The target is a GIY-YIG domain-containing protein from Nitrosotalea.

Target sequence: MSYSDWMPFNKENIGKVPIKAGVYFLGSEHETTYIGASNNIHERLEEHMNSTDVCIKGTVSFCYHETLFPEAEEEKQLTAFQYEHGRLPKCNKSK

Starting antibody Fv: VH: QVQLVESGGGLIQPGGSLRLSCAVSGFTISDNLMTWVRQAPGKGLEWVSVIIKAGKTTYADSVVGRFTISRDNSKNTLYLQMNSLRAEDTAVYYCASNDLELDPPFFFGYWGQGTLVTVSS VL: DIQMTQSPSTLSASVGDRVTITCRASQSVYTLLAWYQQKPGKAPKLLIYDASSLYSGVPSRFSGSGSGTEFTLTISSLQPDDFATYYCQQVNKGFTYTFGQGTKVDIK

In silico complex, binder last:
């Protein structure tokens, strides 16, 4: 499975996301702000679109990657982010 | 060619201090995950400390508050400052680093030869 | 605070044998697990990373499997060079590491 391109975070683009297990990345203008995983990434991204969380509401872009092992991939991506930046993505910390 | 060379080991009394060095050639340490791993005579491997690319440091519970990992990027050298040494700190201390070509690059592909620290009265 | 327990602690085997070493984590480490080989007086060598990925230069008779809390290192046909001690190691996203206690593979 390949990574998607980054795309604008809106209803049209979320509608194109497959009903599959995977990881996804939410972004602001300059950075990845949230890394998540789901057995249904389509549904999860819809939930984030309707979120009342102030941090998540700042999302302007997203991408995703299908995987049969979403929890393991999420952990690797969070670990890689911390390796590069010394912290978790800002919305992962603000739960 | 990658090379890690530890130095600074020796005999020290309990309560003393010692600074270990690891001189690195073949890669730039600021790009890498750098770690200290120790092995007491006849025992298994024990992770001691790491400094990651972003500069965050972490420590094993057995050494936190007594040991400090640091790096000097201009000298391409890793350090371990060991204070308040105890007999149980007696071990061969290895310097190690990740191979950046791995995905994920979190495990130790490069190792030094080790330097012996003996803490004895 | 994750504990890693290897079994067996020691095994005896002959050249040509299939050898299996198990590593158990006290909680899920996902796939963030590596296997190392160490010979007396030498630094460890990385064999397997990310549970099942073979490190460069490591013979294909070595393989790793598992995820979560149970992991296996397999040597399909033991060679003279493989008599050594083997360690598993985990990392978490906070960058703390734990080694297993080791498994010594001796000649029968």

All structures and binding outcomes here are computed predictions, not measurements.

Round 1 makes two substitutions, H:D31→K and H:E101→R. (H: and L: mark the binder's heavy and light chains, target residues have no prefix, and each chain is numbered sequentially.) H:D31, in CDR-H1, makes a backbone hydrogen bond to the target's Y83, while H:E101, in CDR-H3, has no lasting contact. The predicted verdict on binding: improved. H:K31 keeps the backbone bond and H:R101 still finds no steady partner, so the contacts don't explain the gain. Trading acids for bases may suit a site rich in glutamates. Both substitutions enter the working design, the best so far and the basis for the next round.

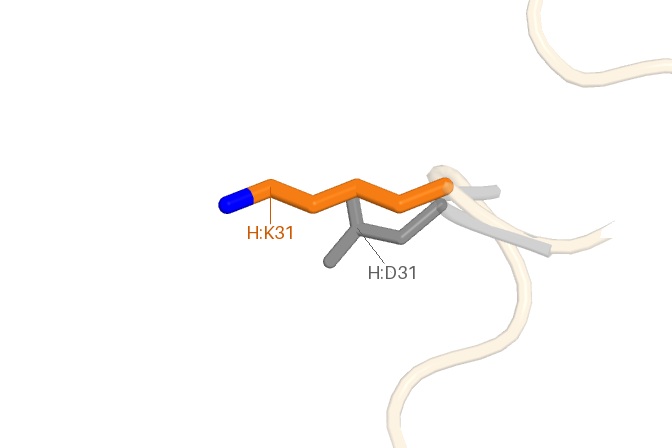
H:D31→K, with the old side chain gray and the new one orange; target residues, blue in close-ups, are too distant to appear here. Dashes in these pictures mark polar contacts in a single prediction; the text follows the consensus of the predictions, so the two can differ.

Round 2 tries H:N98→V in CDR-H3, where the asparagine hydrogen-bonds to Y83. As modeled, this appears to impair binding severely. The variant cannot be placed reliably on the target and is dropped. Valine's side chain cannot form hydrogen bonds, so Y83 probably loses an important partner.

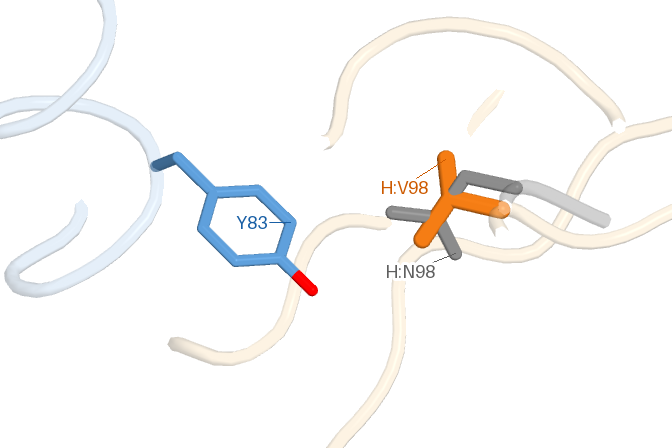
H:N98→V beside the target's Y83.

Round 3 makes L:K93→R in CDR-L3. The lysine lies against E75, L78 and T79, with a salt bridge to E75 and a backbone hydrogen bond to Q82. The variant's predicted grip is tighter than before. Arginine keeps both polar links and rests on E75, L78 and L88, despite the like charge of the target's K95 nearby. Elsewhere, H:L33 gains a backbone hydrogen bond to Y83 and H:K56 leaves G86. Arginine's broad, flat charged group may fit better around E75. It joins the working design.

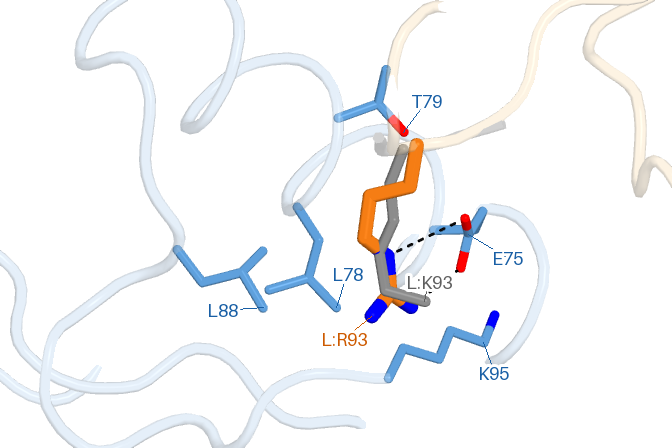
L:K93→R among the target's E75, L78, T79, L88 and K95.

Round 4 combines H:L33→F, L:Y30→L and L:F95→H. H:L33, in CDR-H1, rests against Y83 and bonds to it through the backbone. L:Y30, in CDR-L1, covers E71, A72 and E75, and L:F95, in CDR-L3, covers T79, Q82 and Y83. The prediction is a binder likely far looser than the working design. No trustworthy pose emerges, and the set is discarded. Reshaping these side chains may spoil the fit, but none can be blamed individually.

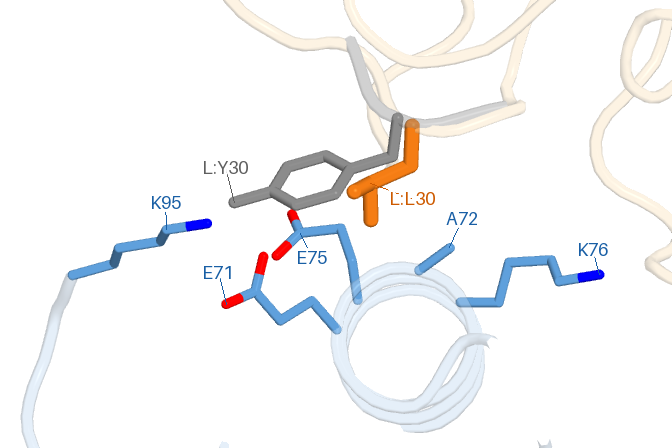
L:Y30→L laid onto the earlier design's pose, near the target's E71, A72, E75, K76 and K95.

Round 5 brings L:S52→T in CDR-L2, plus L:N92→T and L:G94→D in CDR-L3. L:S52 has no stable contact, L:N92 grazes T79, and L:G94 grazes Q82. The calculations indicate that the trio favors complex formation. The threonines behave much like their predecessors, while L:D94 now hydrogen-bonds to Q82. A carboxylate is a good acceptor for a glutamine amide, which makes this a plausible source of the gain, though it is not tested alone. All three are carried forward.

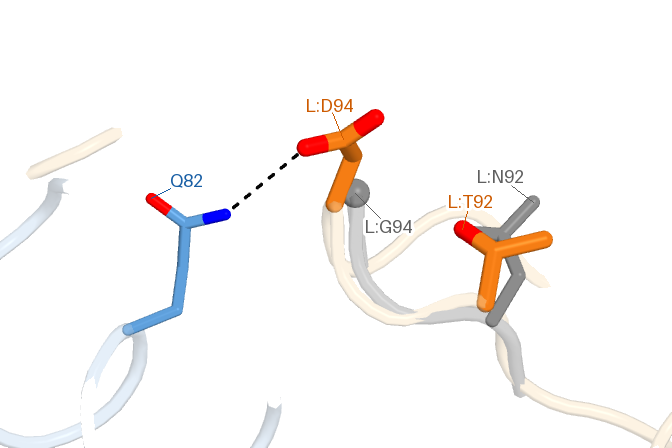
L:G94→D and L:N92→T with the target's Q82.

Round 6 tests L:L32→G in CDR-L1, where the leucine only brushes E75 and T79. The computed verdict on binding: worsened. Glycine makes no steady contact, although H:K56 picks up a hydrogen bond to Q82. The leucine may fill space or brace its loop in a way that flexible glycine cannot. It stays.

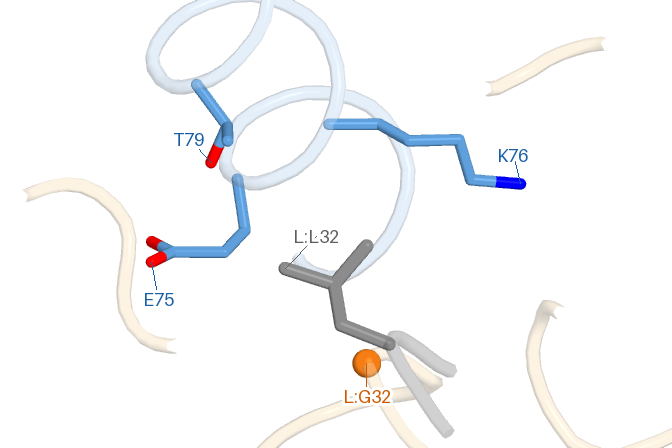
L:L32→G opposite the target's E75, K76 and T79.

Round 7 pairs L:Y30→R with L:D50→F. The tyrosine lies across E71, A72 and E75, and the aspartate, in CDR-L2, forms a salt bridge with K76. Modeled together, they appear to weaken binding greatly, leaving no dependable pose to inspect. Phenylalanine cannot pair with the charge of K76, and arginine may be a poor stand-in for a ring, even beside glutamates. Neither is kept.

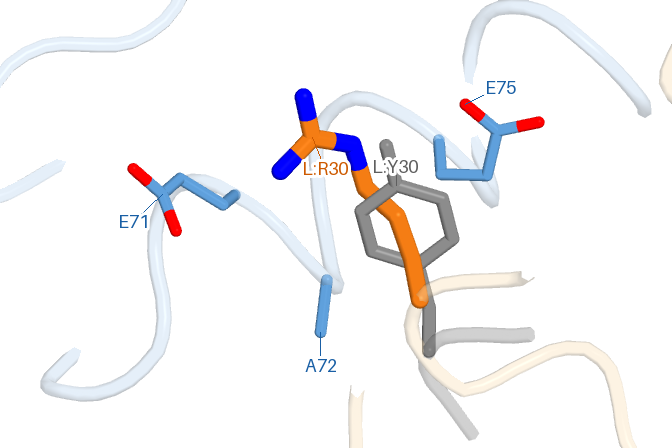
L:Y30→R with the target's E71, A72 and E75.

Round 8 returns to the asparagine that hydrogen-bonds to Y83, with H:N98→T. This variant's modeled grip is looser than before, though the loss is smaller than with valine. Threonine hardly reaches Y83. It has a hydroxyl, but its shorter, branched side chain probably cannot put that group where the amide sat. The working design keeps H:N98.

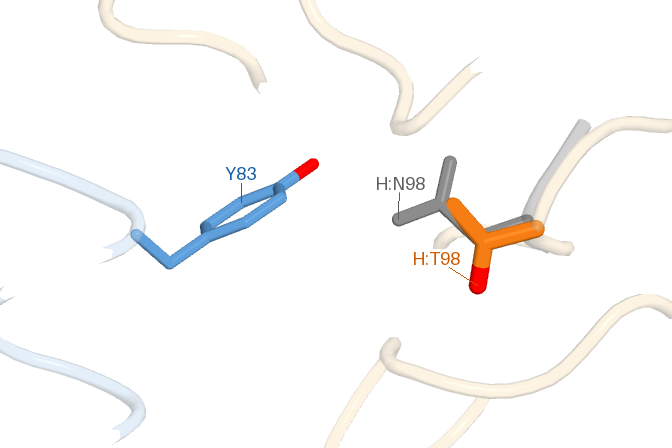
H:N98→T beside the target's Y83.

Round 9 tries H:L33→M and H:P105→R. The leucine has its packing and backbone bond with Y83, which the CDR-H3 proline only skims. Predicted binding is likely on par with the working design. Both new side chains lie against Y83, the backbone bond from H:33 disappears, and H:K56 gains a hydrogen bond to Q82. Gains and losses may cancel, and the pair is not adopted.

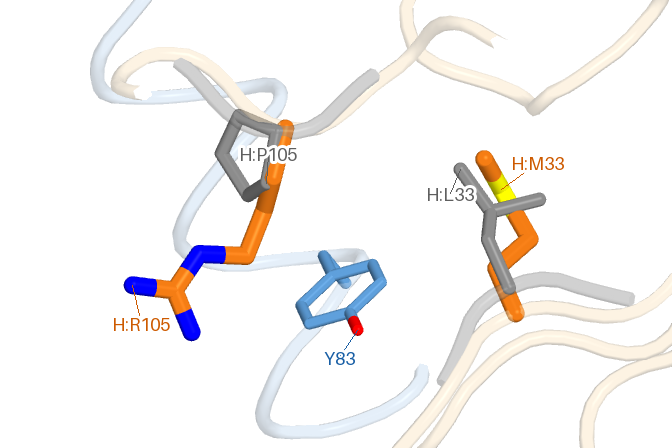
H:L33→M and H:P105→R around the target's Y83.

Round 10 combines H:L33→V, H:P104→D and L:R93→K. H:L33 holds Y83, and H:P104, in CDR-H3, leans on K76. L:R93 contacts T79, pairs with E75 and makes a backbone bond to Q82. The calculations indicate that this set strongly disfavors complex formation. Locally it looks sound: H:V33 touches Y83, H:D104 forms a salt bridge with K76, and L:K93 keeps the polar links. New contacts even appear at G86 and A80. But Y83 loses its backbone bonds with H:K31, H:33 and H:A54, along with its packing against H:K53. That loosening probably outweighs the additions, and the set is rejected.

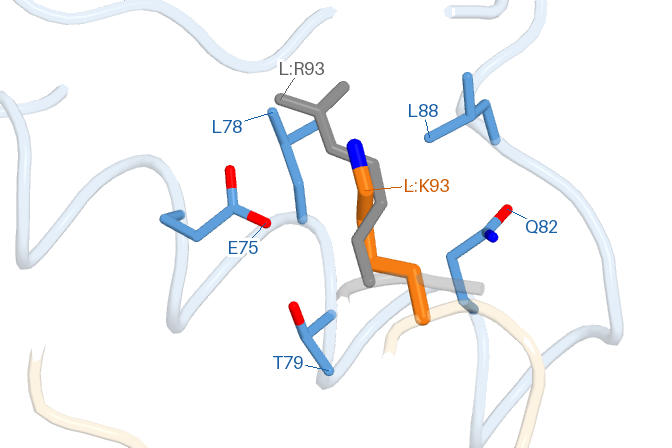
L:R93→K among the target's E75, L78, T79, Q82 and L88.

Round 11 makes H:L33→V, H:K53→T and L:Y30→F. H:L33 meets Y83, L:Y30 spans E71, A72 and E75, and H:K53, in CDR-H2, lies along Y83 and E84 with a salt bridge to the latter. The predicted verdict on binding: much worse. There is no credible pose to read contacts from. Threonine cannot supply the charge for E84, though the smaller valine or the missing tyrosine hydroxyl could also matter. The working design is unchanged.

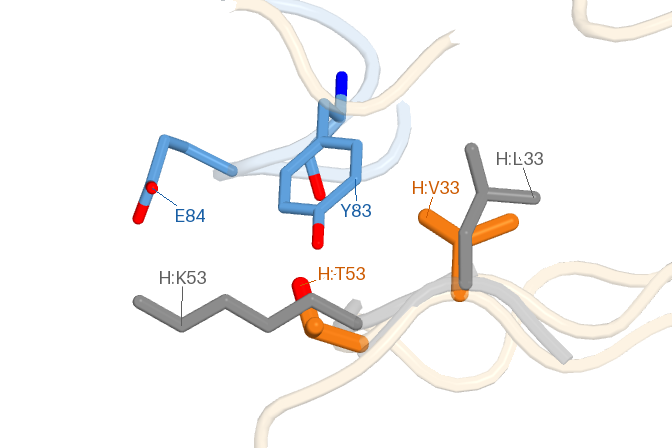
H:K53→T and H:L33→V laid onto the earlier design's pose, with the target's Y83 and E84.

Round 12 tries H:L33→I, H:N98→D and L:D50→N. Both original heavy-chain residues hydrogen-bond to Y83, and L:D50 pairs with K76. In the model, these substitutions appear to damage binding badly. H:I33 still touches Y83 but lacks the backbone bond, H:D98 scarcely meets it, and H:A54 loses its bond to it too. L:N50 lets go of K76, which pairs with H:D103 instead. Similar size is apparently not enough when charge and branching change, and none of the three is retained.

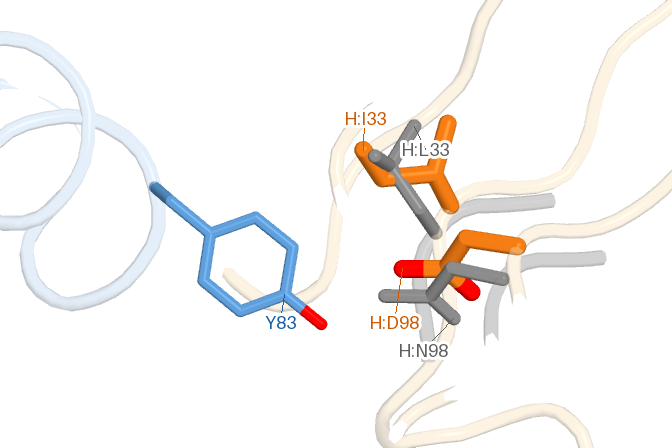
H:L33→I and H:N98→D around the target's Y83.

Round 13 changes only the salt-bridge partner of K76, with L:D50→L. The variant's expected grip is looser than before. Leucine nestles against K76 but cannot balance its charge, which suggests that the ion pair is worth more here than nonpolar contact. L:D50 remains.

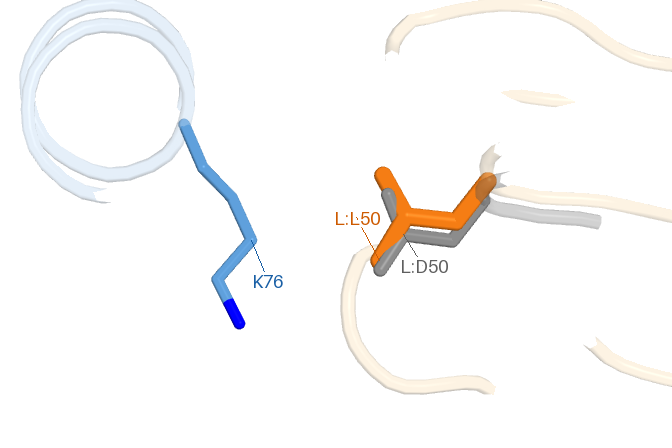
L:D50→L next to the target's K76.

Round 14 pairs H:A54→G with L:Y30→K. The alanine, in CDR-H2, touches H85 and shares a backbone-to-backbone hydrogen bond with Y83, while the tyrosine covers E71, A72 and E75. The computed result is a binder likely much looser than the working design. L:K30 covers the same patch, but H:G54 loses steady contact and H:K53 slips off Y83. New packing of H:K56 on G86 and L:L32 on E75 does not compensate. Glycine may make CDR-H2 too mobile, although the lysine could share the blame. Both are set aside.

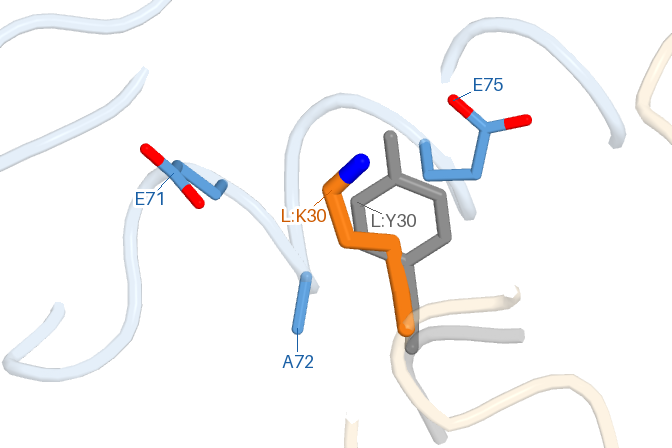
L:Y30→K with the target's E71, A72 and E75.

Round 15 alters CDR-L3 with L:T92→S, L:D94→E and L:F95→Y. Beforehand, L:T92 brushes T79, L:D94 hydrogen-bonds to Q82, and L:F95 sits against T79, Q82 and Y83. The calculations indicate that the combination heavily disfavors binding. L:S92 gains a backbone hydrogen bond to Y83 and L:Y95 bonds to the backbone of Q82, but the ring leaves T79 and L:E94 has no stable partner. The new bonds seem not to repay the lost fit, and the working design stands.

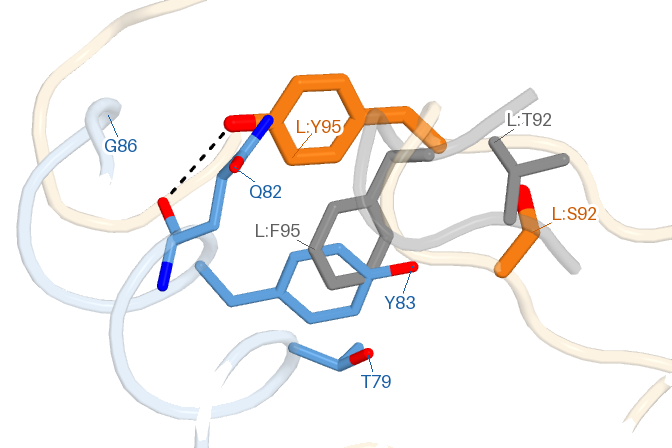
L:F95→Y and L:T92→S near the target's T79, Q82, Y83 and G86.

Round 16 combines L:Y30→T, L:R93→H and L:F95→H. The original residues line the target's helical surface, with L:Y30 at E71, A72 and E75, L:R93 at E75, T79 and Q82, and L:F95 at T79, Q82 and Y83. The modeled verdict on binding: sharply worsened. No convincing pose is found. Mostly neutral histidine would be a weak partner for E75, and the other substitutions shrink packing surfaces, but their effects cannot be separated. None is carried forward.

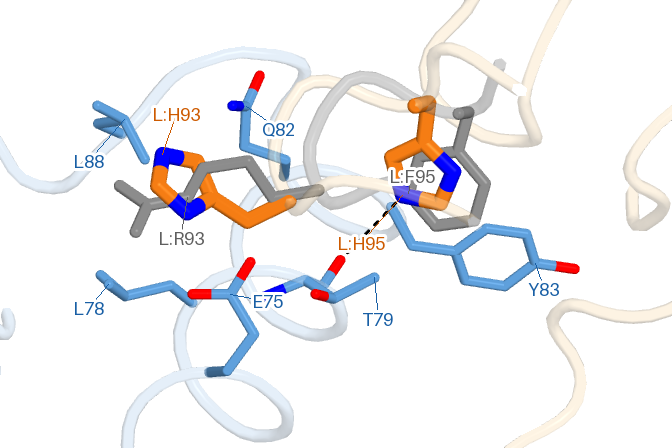
L:R93→H and L:F95→H among the target's E75, L78, T79, Q82, Y83 and L88.

The best design overall is the one from round 5, carrying H:D31→K, H:E101→R, L:S52→T, L:N92→T, L:K93→R and L:G94→D. It is predicted to bind far better than the starting antibody, with moderate confidence in the modeled interface.

Final sequence: VH: QVQLVESGGGLIQPGGSLRLSCAVSGFTISKNLMTWVRQAPGKGLEWVSVIIKAGKTTYADSVVGRFTISRDNSKNTLYLQMNSLRAEDTAVYYCASNDLRLDPPFFFGYWGQGTLVTVSS VL: DIQMTQSPSTLSASVGDRVTITCRASQSVYTLLAWYQQKPGKAPKLLIYDATSLYSGVPSRFSGSGSGTEFTLTISSLQPDDFATYYCQQVTRDFTYTFGQGTKVDIK

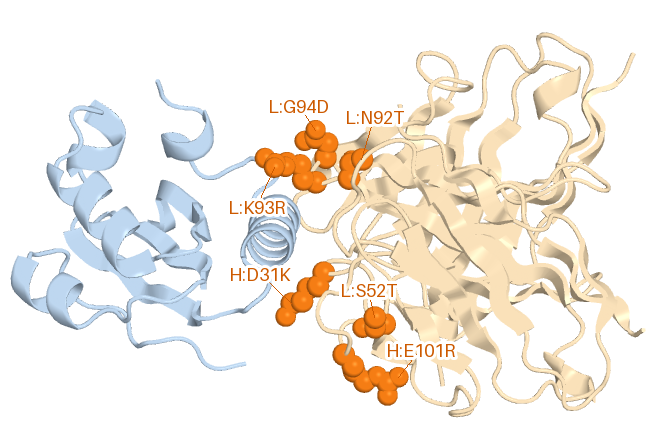
The whole final complex, with the target pale blue, the binder pale orange and the side chains that differ from the start as orange spheres.

What the predictions favor against this target is, above all, a snug pocket for Y83. H:L33, H:I52, H:K53, H:F106 and L:F95 surround it, while H:N98 and the backbones of H:K31, H:L33 and H:A54 supply hydrogen bonds. Asparagine is preferred at H:98, where valine and threonine each lower predicted binding on their own. Leucine is the safest choice at H:33, though methionine is tolerated alongside H:P105→R.

Around that pocket, the predictions favor matched charges: arginine at L:93 for E75 and aspartate at L:50 for K76, each backed by a single substitution. Grouped changes lend weaker support to lysine at H:53 for E84, aspartate at L:94 for Q82, tyrosine at L:30 and phenylalanine at L:95 for packing, and basic residues at H:31 and H:101.

The predictions argue against glycine at L:32 and possibly H:54, against assuming that similar side chains are interchangeable, and against gaining new contacts at the expense of the hold on Y83.